# Editing a minibinder against an archaeal phosphoesterase

The target is a phosphoesterase from Archaea, possibly a single domain of it.

Target sequence: MVYLIGLIADSHDNLEAIGRAVDYLNRESVDLVIHAGDLISPFTAPEFGKLEMKFEAIFGNNDGERDGLRKAYSHLTELSDFKSLRFDDLRIAVIHGHEPEILECVVGSGRYDLVVTGHTHKRKFSDSGTVTVNPGELCGYLSGERTLALLDTDSMKCEFVSL

Starting binder sequence: MKKLSPEEALKELLQKIQKPKTIAENYYEEYAENGGSKEEEEYFKELFELFDKIYLEILSYYDQ

In silico complex, binder last:
Amino acid sequence: MVYLIGLIADSHDNLEAIGRAVDYLNRESVDLVIHAGDLISPFTAPEFGKLEMKFEAIFGNNDGERDGLRKAYSHLTELSDFKSLRFDDLRIAVIHGHEPEILECVVGSGRYDLVVTGHTHKRKFSDSGTVTVNPGELCGYLSGERTLALLDTDSMKCEFVSL
Amino acid sequence: MKKLSPEEALKELLQKIQKPKTIAENYYEEYAENGGSKEEEEYFKELFELFDKIYLEILSYYDQ
């Protein structure tokens, strides 16, 4: 069966951008949404709570109010610094990427089919035997574009979407 | 003009801090990685840390 995964990162409290992303992801009926970190404030949780599918998220380097975030997100997802997921036989790693040598080790490990990352605020797709995706910045503060990515689990290709 | 509750006002301030904080962090990392001047690197590091400190202080009042 073909599934669609929504990839987002670096939302940085931009509630307007988060709302637009949630509306878009719900309309596209994606099967899973992954947030690769930098949420940042606990008050972002209600907006992500409007997502109509399974939601996985990790902490980024700017997610400093850890206890508040865990409490606010407790009904949505468990937050951690790294996630190793299994979805439709895909082995997925989620890592923010603010330590680039660790990211390189995860990508090169041979343990994952997909690595989802953030931090740089720059869209990136690569396939070195492991597909690595940075969806760009949802917040739009550095590039002026609010982006997410849609990954097709059959082709392992992604489409970047500007909101 | 719309009046904001104290909670709404704090939330808006938290959001407004994020953009300059993000920009400062990006410049700090660019200078650190790509060999900019040490003076510029330190300036943006200090600016990022200032915004982060203000953000965390405001956040502490929001969660009260």
């Amino acid at each position: 069966m073909v599934y669609l995964i929504g990839l987002i990162a670096d939302s940085h409290d931009n509630l307007e951008a988060i709302g637009r992303a949630v509306d878009y992801l719900n309309r596209e009926s994606v099967d899973l949404v992954i947030h690769a970190g930098d949420l940042i404030s606990p008050f972002t949780a209600p907006e992500f709570g409007k997502l109509e599918m399974k939601f996985e998220a990790i902490f980024g380097n700017n997610d400093g109010e850890r206890d508040g975030l865990r409490k606010a997100y407790s009904h949505l997802t468990e937050l951690s610094d790294f996630k190793s997921l299994r979805f439709d036989d895909l082995r997925i790693a989620v890592i923010h990427g603010h330590e680039p040598e660790i990211l390189e080790c995860v990508v090169g490990s041979g343990r994952y089919d997909l690595v989802v990352t953030g931090h740089t605020h720059k869209r990136k797709f690569s396939d070195s035997g492991t597909v690595t995706v940075n969806p760009g910045e949802l917040c739009g503060y550095l590039s002026g574009e609010r982006t997410l990515a849609l990954l097709d689990t059959d082709s392992m290709k992604c489409e970047f979407v500007s909101l | 003009m719309k009046k904001l509750s104290p909670e709404e006002a704090l939330k808006e301030l938290l959001q407004k801090i994020q953009k300059p904080k993000t920009i400062a962090e990006n410049y700090y990392e660019e200078y650190a990685e790509n060999g900019g001047s040490k003076e510029e690197e330190e300036y943006f590091k200090e600016l990022f840390e200032l915004f982060d400190k203000i953000y965390l202080e405001i956040l502490s009042y929001y969660d009260q």

Nothing here was measured in a laboratory: every structure and every outcome is a computed prediction.

## Around the target's Phe43 and Glu65

Assume p.Gln15His/p.Asn26Trp/p.Leu59Gln is introduced into the starting binder. Is binding predicted to drop? Yes, steeply. In binder helix 1, Gln15 lies against the target's Asp13, Leu15 and Phe43, whereas histidine reaches only Asp13. Trp26 meets target Leu142 just as asparagine does. In helix 2, replacing Leu59 with glutamine keeps target Glu65 but gives up Pro42. Lost nonpolar contact is a plausible cause, though no single edit can be blamed.

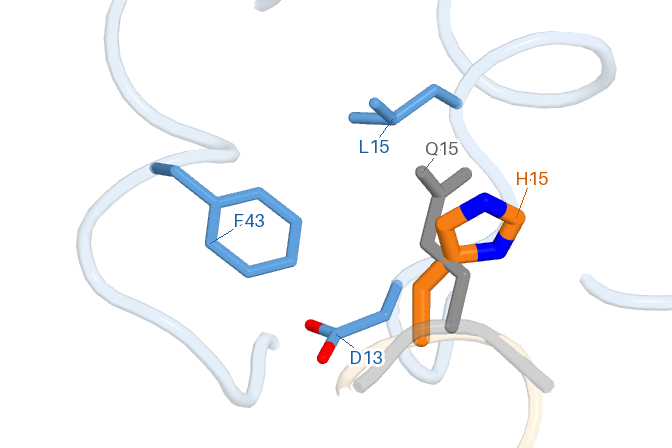
Close-up of p.Gln15His with target Asp13, Leu15 and Phe43, showing the old side chain in gray, the new one in orange and the target in blue. These views use one predicted model apiece and draw its polar contacts as dashes; the discussion ignores those that don't recur across predictions.

Is p.Glu30Tyr/p.Ala32Lys/p.Leu59Gln predicted to outperform the starting design? No, it underperforms badly, and the binder cannot be placed reliably on the target. Binder Glu30 and Ala32 have no lasting target contact to lose. Suspicion falls on the leucine beside target Pro42, since both variants with Gln59 fare poorly, but neither tests that edit alone.

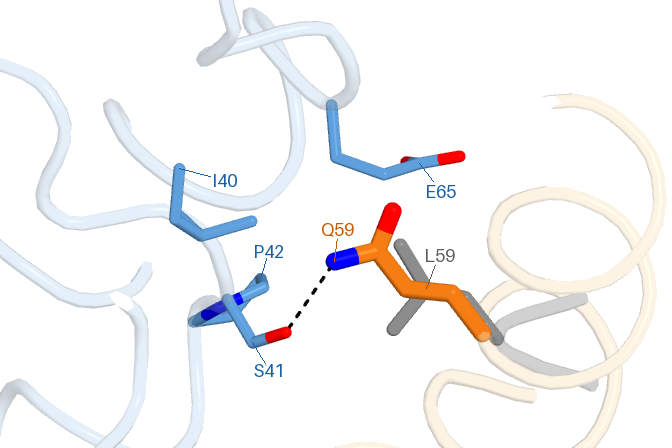
Close-up of p.Leu59Gln with target Ile40, Ser41, Pro42 and Glu65.

Is predicted binding lower or higher after p.Lys11Ile/p.Leu14Asn/p.Gln18Asp? Lower. Binder positions 11 and 14 still touch target Phe43, although asparagine is a less natural partner for an aromatic ring than leucine. Binder Gln18 hydrogen-bonds to target Asp13. Asp18 bonds to that residue's backbone and to target His12 and Tyr141, but brings two negative charges together. Binder Gln15 also gains a bond to the Asp13 backbone, so extra hydrogen bonds do not guarantee a better design.

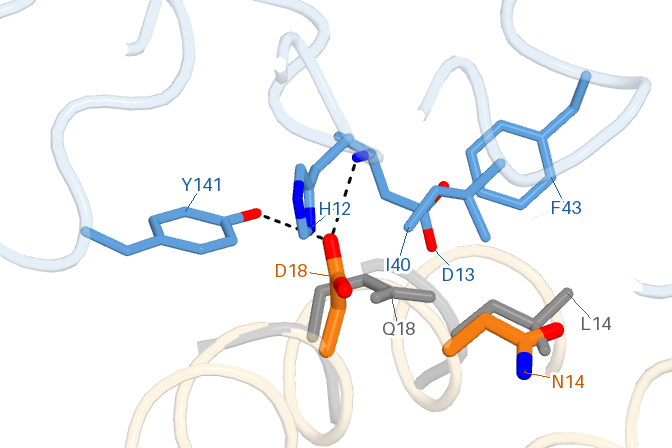
Close-up of p.Gln18Asp and p.Leu14Asn with target His12, Asp13, Ile40, Phe43 and Tyr141.

## Around the target's Ser41 and Asn62

What is the computed verdict on p.Tyr55His? Neutral, so the starting design stays. In binder helix 2, Tyr55 rests on target Ile40 and hydrogen-bonds to Ser41. The smaller histidine keeps only the bond. Meanwhile binder Gln18 picks up Ile40 and loses its bond to target Asp13, so the changes may roughly cancel.

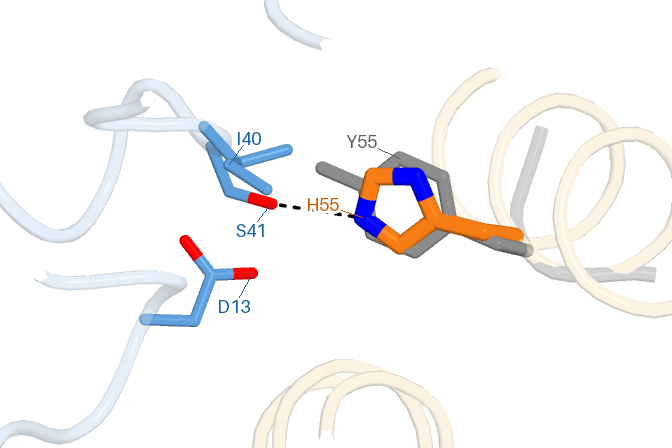
Close-up of p.Tyr55His with target Asp13, Ile40 and Ser41.

Can p.Lys11Ile/p.Lys19Glu/p.Glu25Gln be expected to out-bind the starting design? Yes, it can, and all three edits are carried forward. Binder Ile11 offers target Phe43 a fully nonpolar side chain, and Glu19 stays against target Tyr141 despite the reversed charge. Gln25 keeps glutamate's hydrogen bond to target Asn62 but not the one to Asn61.

Elsewhere, binder Gln15 gains a bond to the backbone of target Leu15, while binder Glu29 loses its bond to target His119 and Tyr55 leaves Ile40. These mixed changes do not show which edit helps.

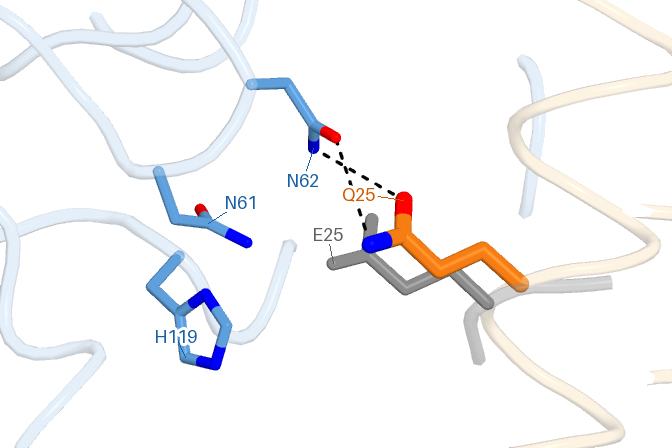
Close-up of p.Glu25Gln with target Asn61, Asn62 and His119.

## Around the target's Asp13, Leu15 and Tyr141

Suppose p.Gln15Glu/p.Phe48Met/p.Tyr62Val is added to the best design so far. Is binding predicted to drop? Yes, sharply, and no dependable binding arrangement emerges. Glutamate lacks the amide with which binder Gln15 can donate a hydrogen bond, and it would put a negative charge near target Asp13. In helix 2, valine removes the ring that Tyr62 lays against target Phe43. Binder Phe48 has no stable target contact, but could matter to the fold.

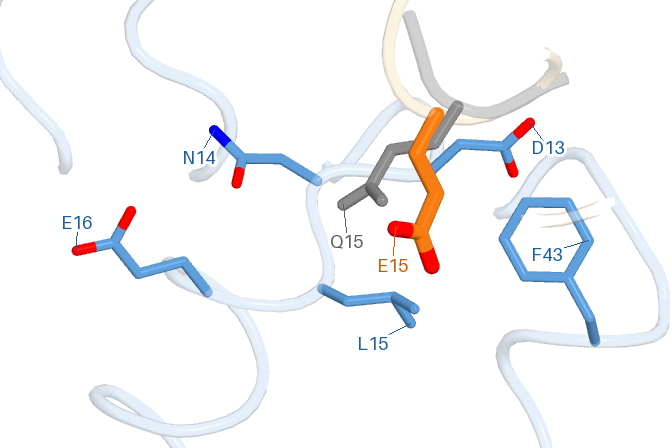
Close-up of p.Gln15Glu, laid onto the earlier design's pose, with target Asp13, Asn14, Leu15, Glu16 and Phe43.

Does p.Ile11Leu/p.Gln15Lys/p.Glu19Ile outperform the best design so far in predicted binding? No, it falls far behind. Binder Leu11 and Ile19 keep their respective target partners, Phe43 and Tyr141. Lys15, however, merely grazes Tyr141, abandoning glutamine's backbone bond and its contact with target Leu15 and Phe43. That makes it the likeliest culprit of the three.

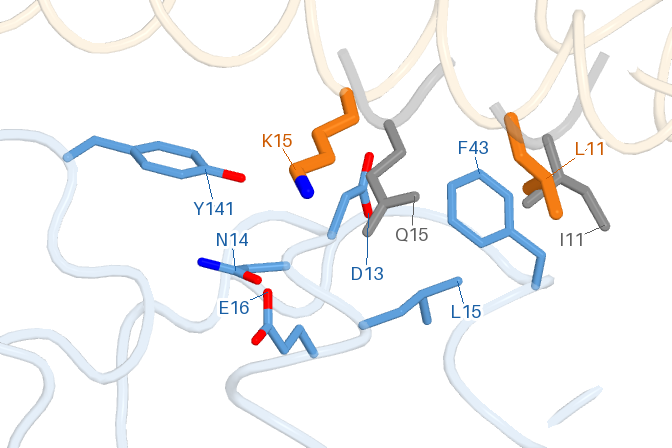
Close-up of p.Gln15Lys and p.Ile11Leu with target Asp13, Asn14, Leu15, Glu16, Phe43 and Tyr141.

Is modelled binding lower or higher after p.Glu7Lys/p.Gln18Asp/p.Tyr55His? Neither; it is essentially the same, and the edits are not kept. Binder position 7 stays off the interface. Asp18 again bonds to target His12, Tyr141 and the Asp13 backbone, while His55 bonds to target Asp13 instead of Ser41. These bonds may offset the repulsion between the two aspartates.

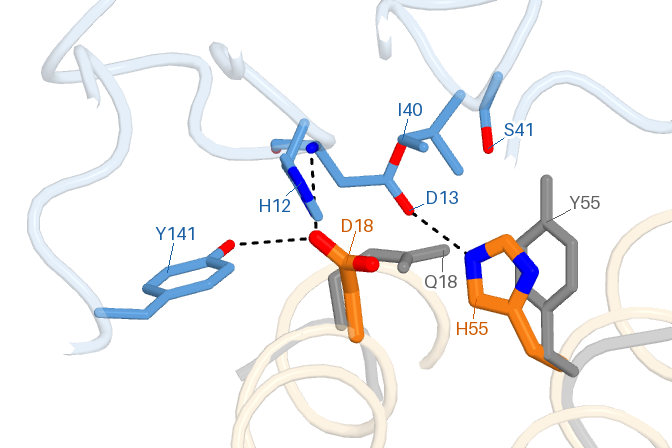
Close-up of p.Gln18Asp and p.Tyr55His with target His12, Asp13, Ile40, Ser41 and Tyr141.

What is the predicted verdict on p.Glu19Ile/p.Asn26Tyr/p.Tyr55His? Detrimental. Each new side chain keeps its target partner: Ile19 has Tyr141, Tyr26 has Leu142 and His55 has Ser41. The visible loss is at the unedited binder Gln18, which gives up its contact with target His12 and its bond to Asp13. The cost may therefore be indirect.

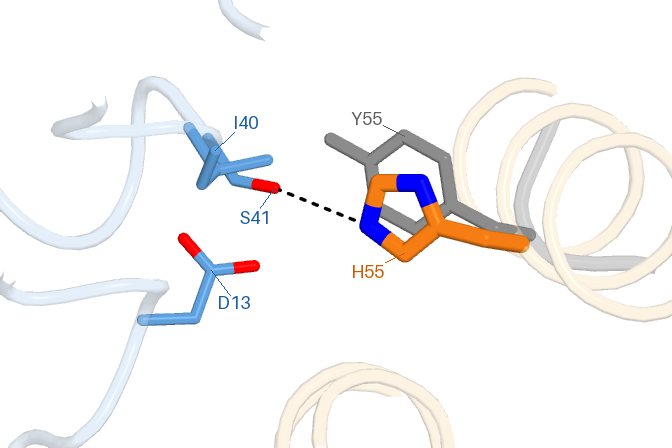
Close-up of p.Tyr55His with target Asp13, Ile40 and Ser41.

Can p.Gln15Asn out-bind the best design so far in the prediction? No, it falls short. Asparagine has the same amide on a side chain one carbon shorter. It loses the bond to the target's Leu15 backbone and only brushes Leu15, Phe43 and their surroundings. This lone edit suggests that reach matters at binder position 15.

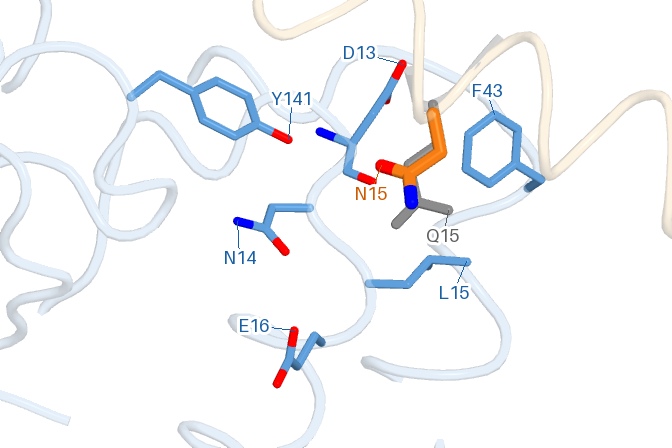
Close-up of p.Gln15Asn with target Asp13, Asn14, Leu15, Glu16, Phe43 and Tyr141.

## The target's loops at Ile40 and Asn62

Assume p.Lys21Arg is introduced. Is binding predicted to drop? No, it is predicted to rise, and Arg21 joins the best design so far. Lys21, in binder helix 1, makes no persistent target contact, whereas arginine hydrogen-bonds to target Asn62. Both are positively charged, so the gain probably comes from arginine's longer reach and its several hydrogen-bond donors.

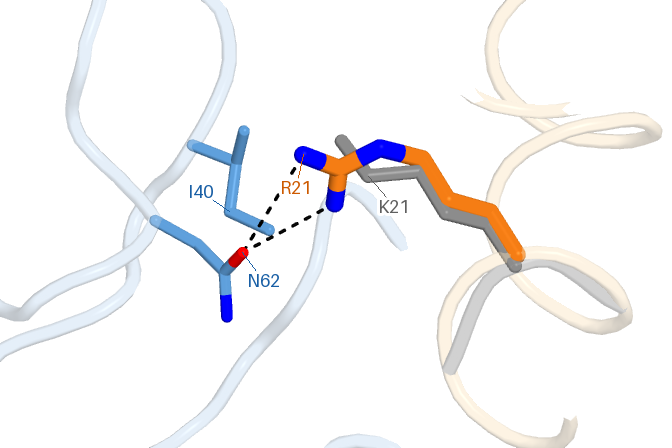
Close-up of p.Lys21Arg with target Ile40 and Asn62.

With Arg21 in place, is p.Tyr55His predicted to outperform the best design so far? No, it underperforms. Histidine preserves the bond to target Ser41, but binder Thr22 no longer nestles against target His12. A small shift in how the binder sits may be responsible. An edit that is neutral in the starting design can thus be costly in another.

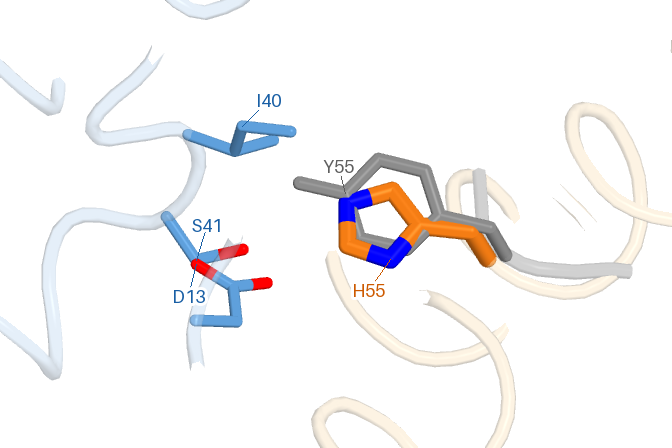
Close-up of p.Tyr55His with target Asp13, Ile40 and Ser41.

## Around the target's His12 and Leu142

Is predicted binding lower or higher after p.Gln15Met/p.Thr22Ser/p.Asn26Val? Lower. Binder Met15 still covers target Leu15 and Phe43 but lacks glutamine's backbone bond. Ser22 keeps threonine's bond to target His12 yet, without the methyl group, loses Tyr141 and Leu142. Val26 retains target Leu142 and adds His121, which apparently does not make up for those losses.

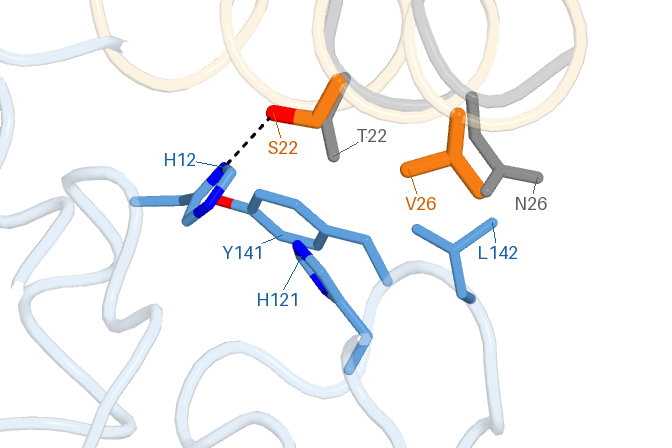
Close-up of p.Thr22Ser and p.Asn26Val with target His12, His121, Tyr141 and Leu142.

What is the computed verdict on p.Lys16Glu/p.Gln18Asp/p.Asn26Tyr? Strongly detrimental. Binder position 16 stays clear of the target. Asp18 bonds to target His12, but loses glutamine's contact with Ile40 and Tyr141 and sits near the like-charged Asp13.

Binder Tyr26 gains a bond to target Lys122, Tyr55 gains one to Asp13, and Gln15 moves its backbone bond from Leu15 to Asp13. Binder Arg21 loses its bond to target Asn62, and Thr22 leaves Leu142. The new bonds seem a poor exchange for the old ones.

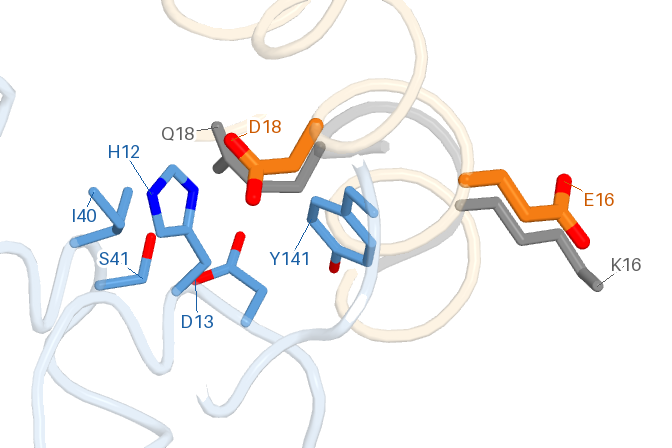
Close-up of p.Gln18Asp and p.Lys16Glu with target His12, Asp13, Ile40, Ser41 and Tyr141.

Can p.Ile23Phe be expected to out-bind the best design so far? No, it falls short. Binder Ile23 only skims target Tyr141 and Leu142, whereas phenylalanine settles against Leu142. That looks like a good nonpolar match, so the contacts do not explain the decline.

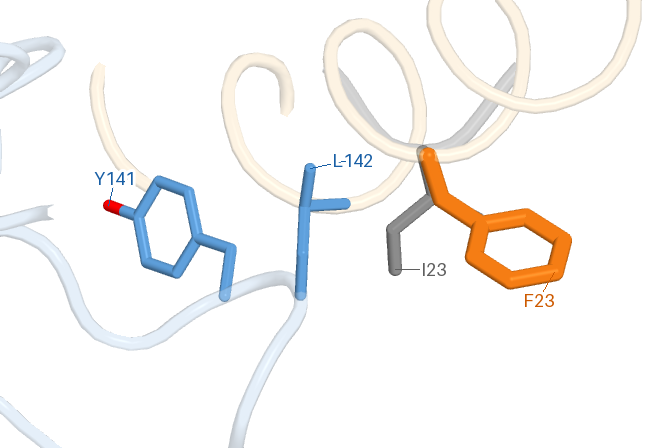
Close-up of p.Ile23Phe with target Tyr141 and Leu142.

Suppose p.Gln18Val/p.Arg21Asn/p.Asn26Tyr is introduced. Is binding predicted to drop? Yes, by a wide margin. Binder Val18 still touches target His12 and Asp13, but its side chain cannot hydrogen-bond and misses Ile40 and Tyr141. The short Asn21 loses arginine's bond to target Asn62, while Tyr26 stays on Leu142. Removing two polar anchors at once probably explains much of the fall.

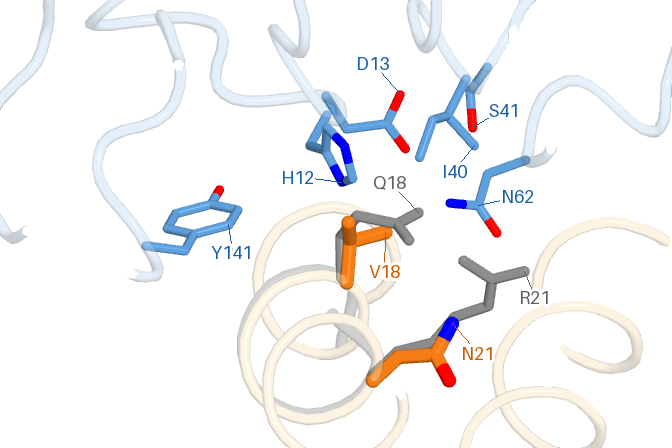
Close-up of p.Gln18Val and p.Arg21Asn with target His12, Asp13, Ile40, Ser41, Asn62 and Tyr141.

Is p.Thr22Leu/p.Gln25Ser/p.Tyr55Trp predicted to outperform the best design so far? No, it does far worse. Binder Leu22 adds contact with target His121 but has no hydroxyl to bond to His12. Ser25 scarcely reaches target Asn62, and binder Arg21 shifts its bond to that residue's backbone. Trp55 keeps the target Ser41 bond and spreads over Ile40, Gly64 and Glu65. Added bulk does not appear to replace the lost hydrogen bonds.

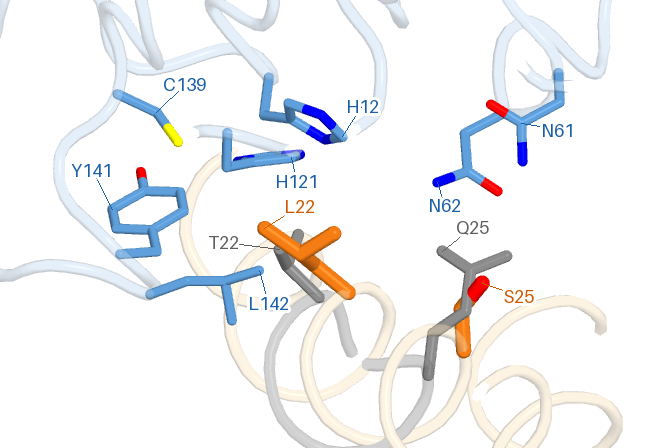
Close-up of p.Thr22Leu and p.Gln25Ser with target His12, Asn61, Asn62, His121, Cys139, Tyr141 and Leu142.

## What this target wants

The best design overall carries p.Lys11Ile/p.Lys19Glu/p.Lys21Arg/p.Glu25Gln. It is predicted to bind better than the starting design, with a confidently modelled interface.

Final binder sequence: MKKLSPEEALIELLQKIQEPRTIAQNYYEEYAENGGSKEEEEYFKELFELFDKIYLEILSYYDQ

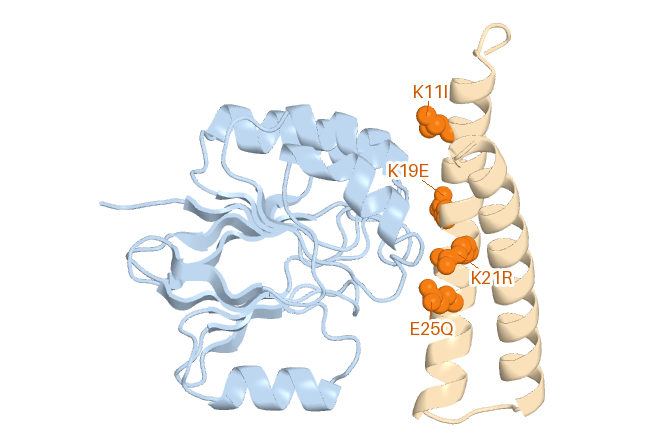
The whole final complex, with the target in pale blue, the binder in pale orange and the side chains that differ from the start as orange spheres.

The predictions favor a binder whose first helix carries most of the interface, placing polar groups of suitable length along the target's loops. Binder Gln15 bonds to the target's Leu15 backbone, Gln18 to Asp13, and Thr22 to His12 while also touching Tyr141 and Leu142. Binder Arg21 and Gln25 share target Asn62. Single edits support Gln15, Arg21 and, in helix 2, Tyr55 at target Ser41 most directly.

They also favor nonpolar or aromatic cover for target Phe43, supplied by binder Ile11, Leu14 and Tyr62, along with Leu59 beside target Glu65. Binder Glu19 and Asn26 rest on target Tyr141 and Leu142, respectively. These preferences are less certain, because those positions change only in combination.

The predictions argue against replacing binder Gln15, shortening the side chains that reach target Asn62, or removing the hydroxyl or methyl of Thr22. Larger rings at binder positions 23, 26 and 55 appear only in poorer variants, and aspartate at position 18, close to target Asp13, is at best part of a tie. Above all, they favor preserving well-placed hydrogen bonds over simply adding surface.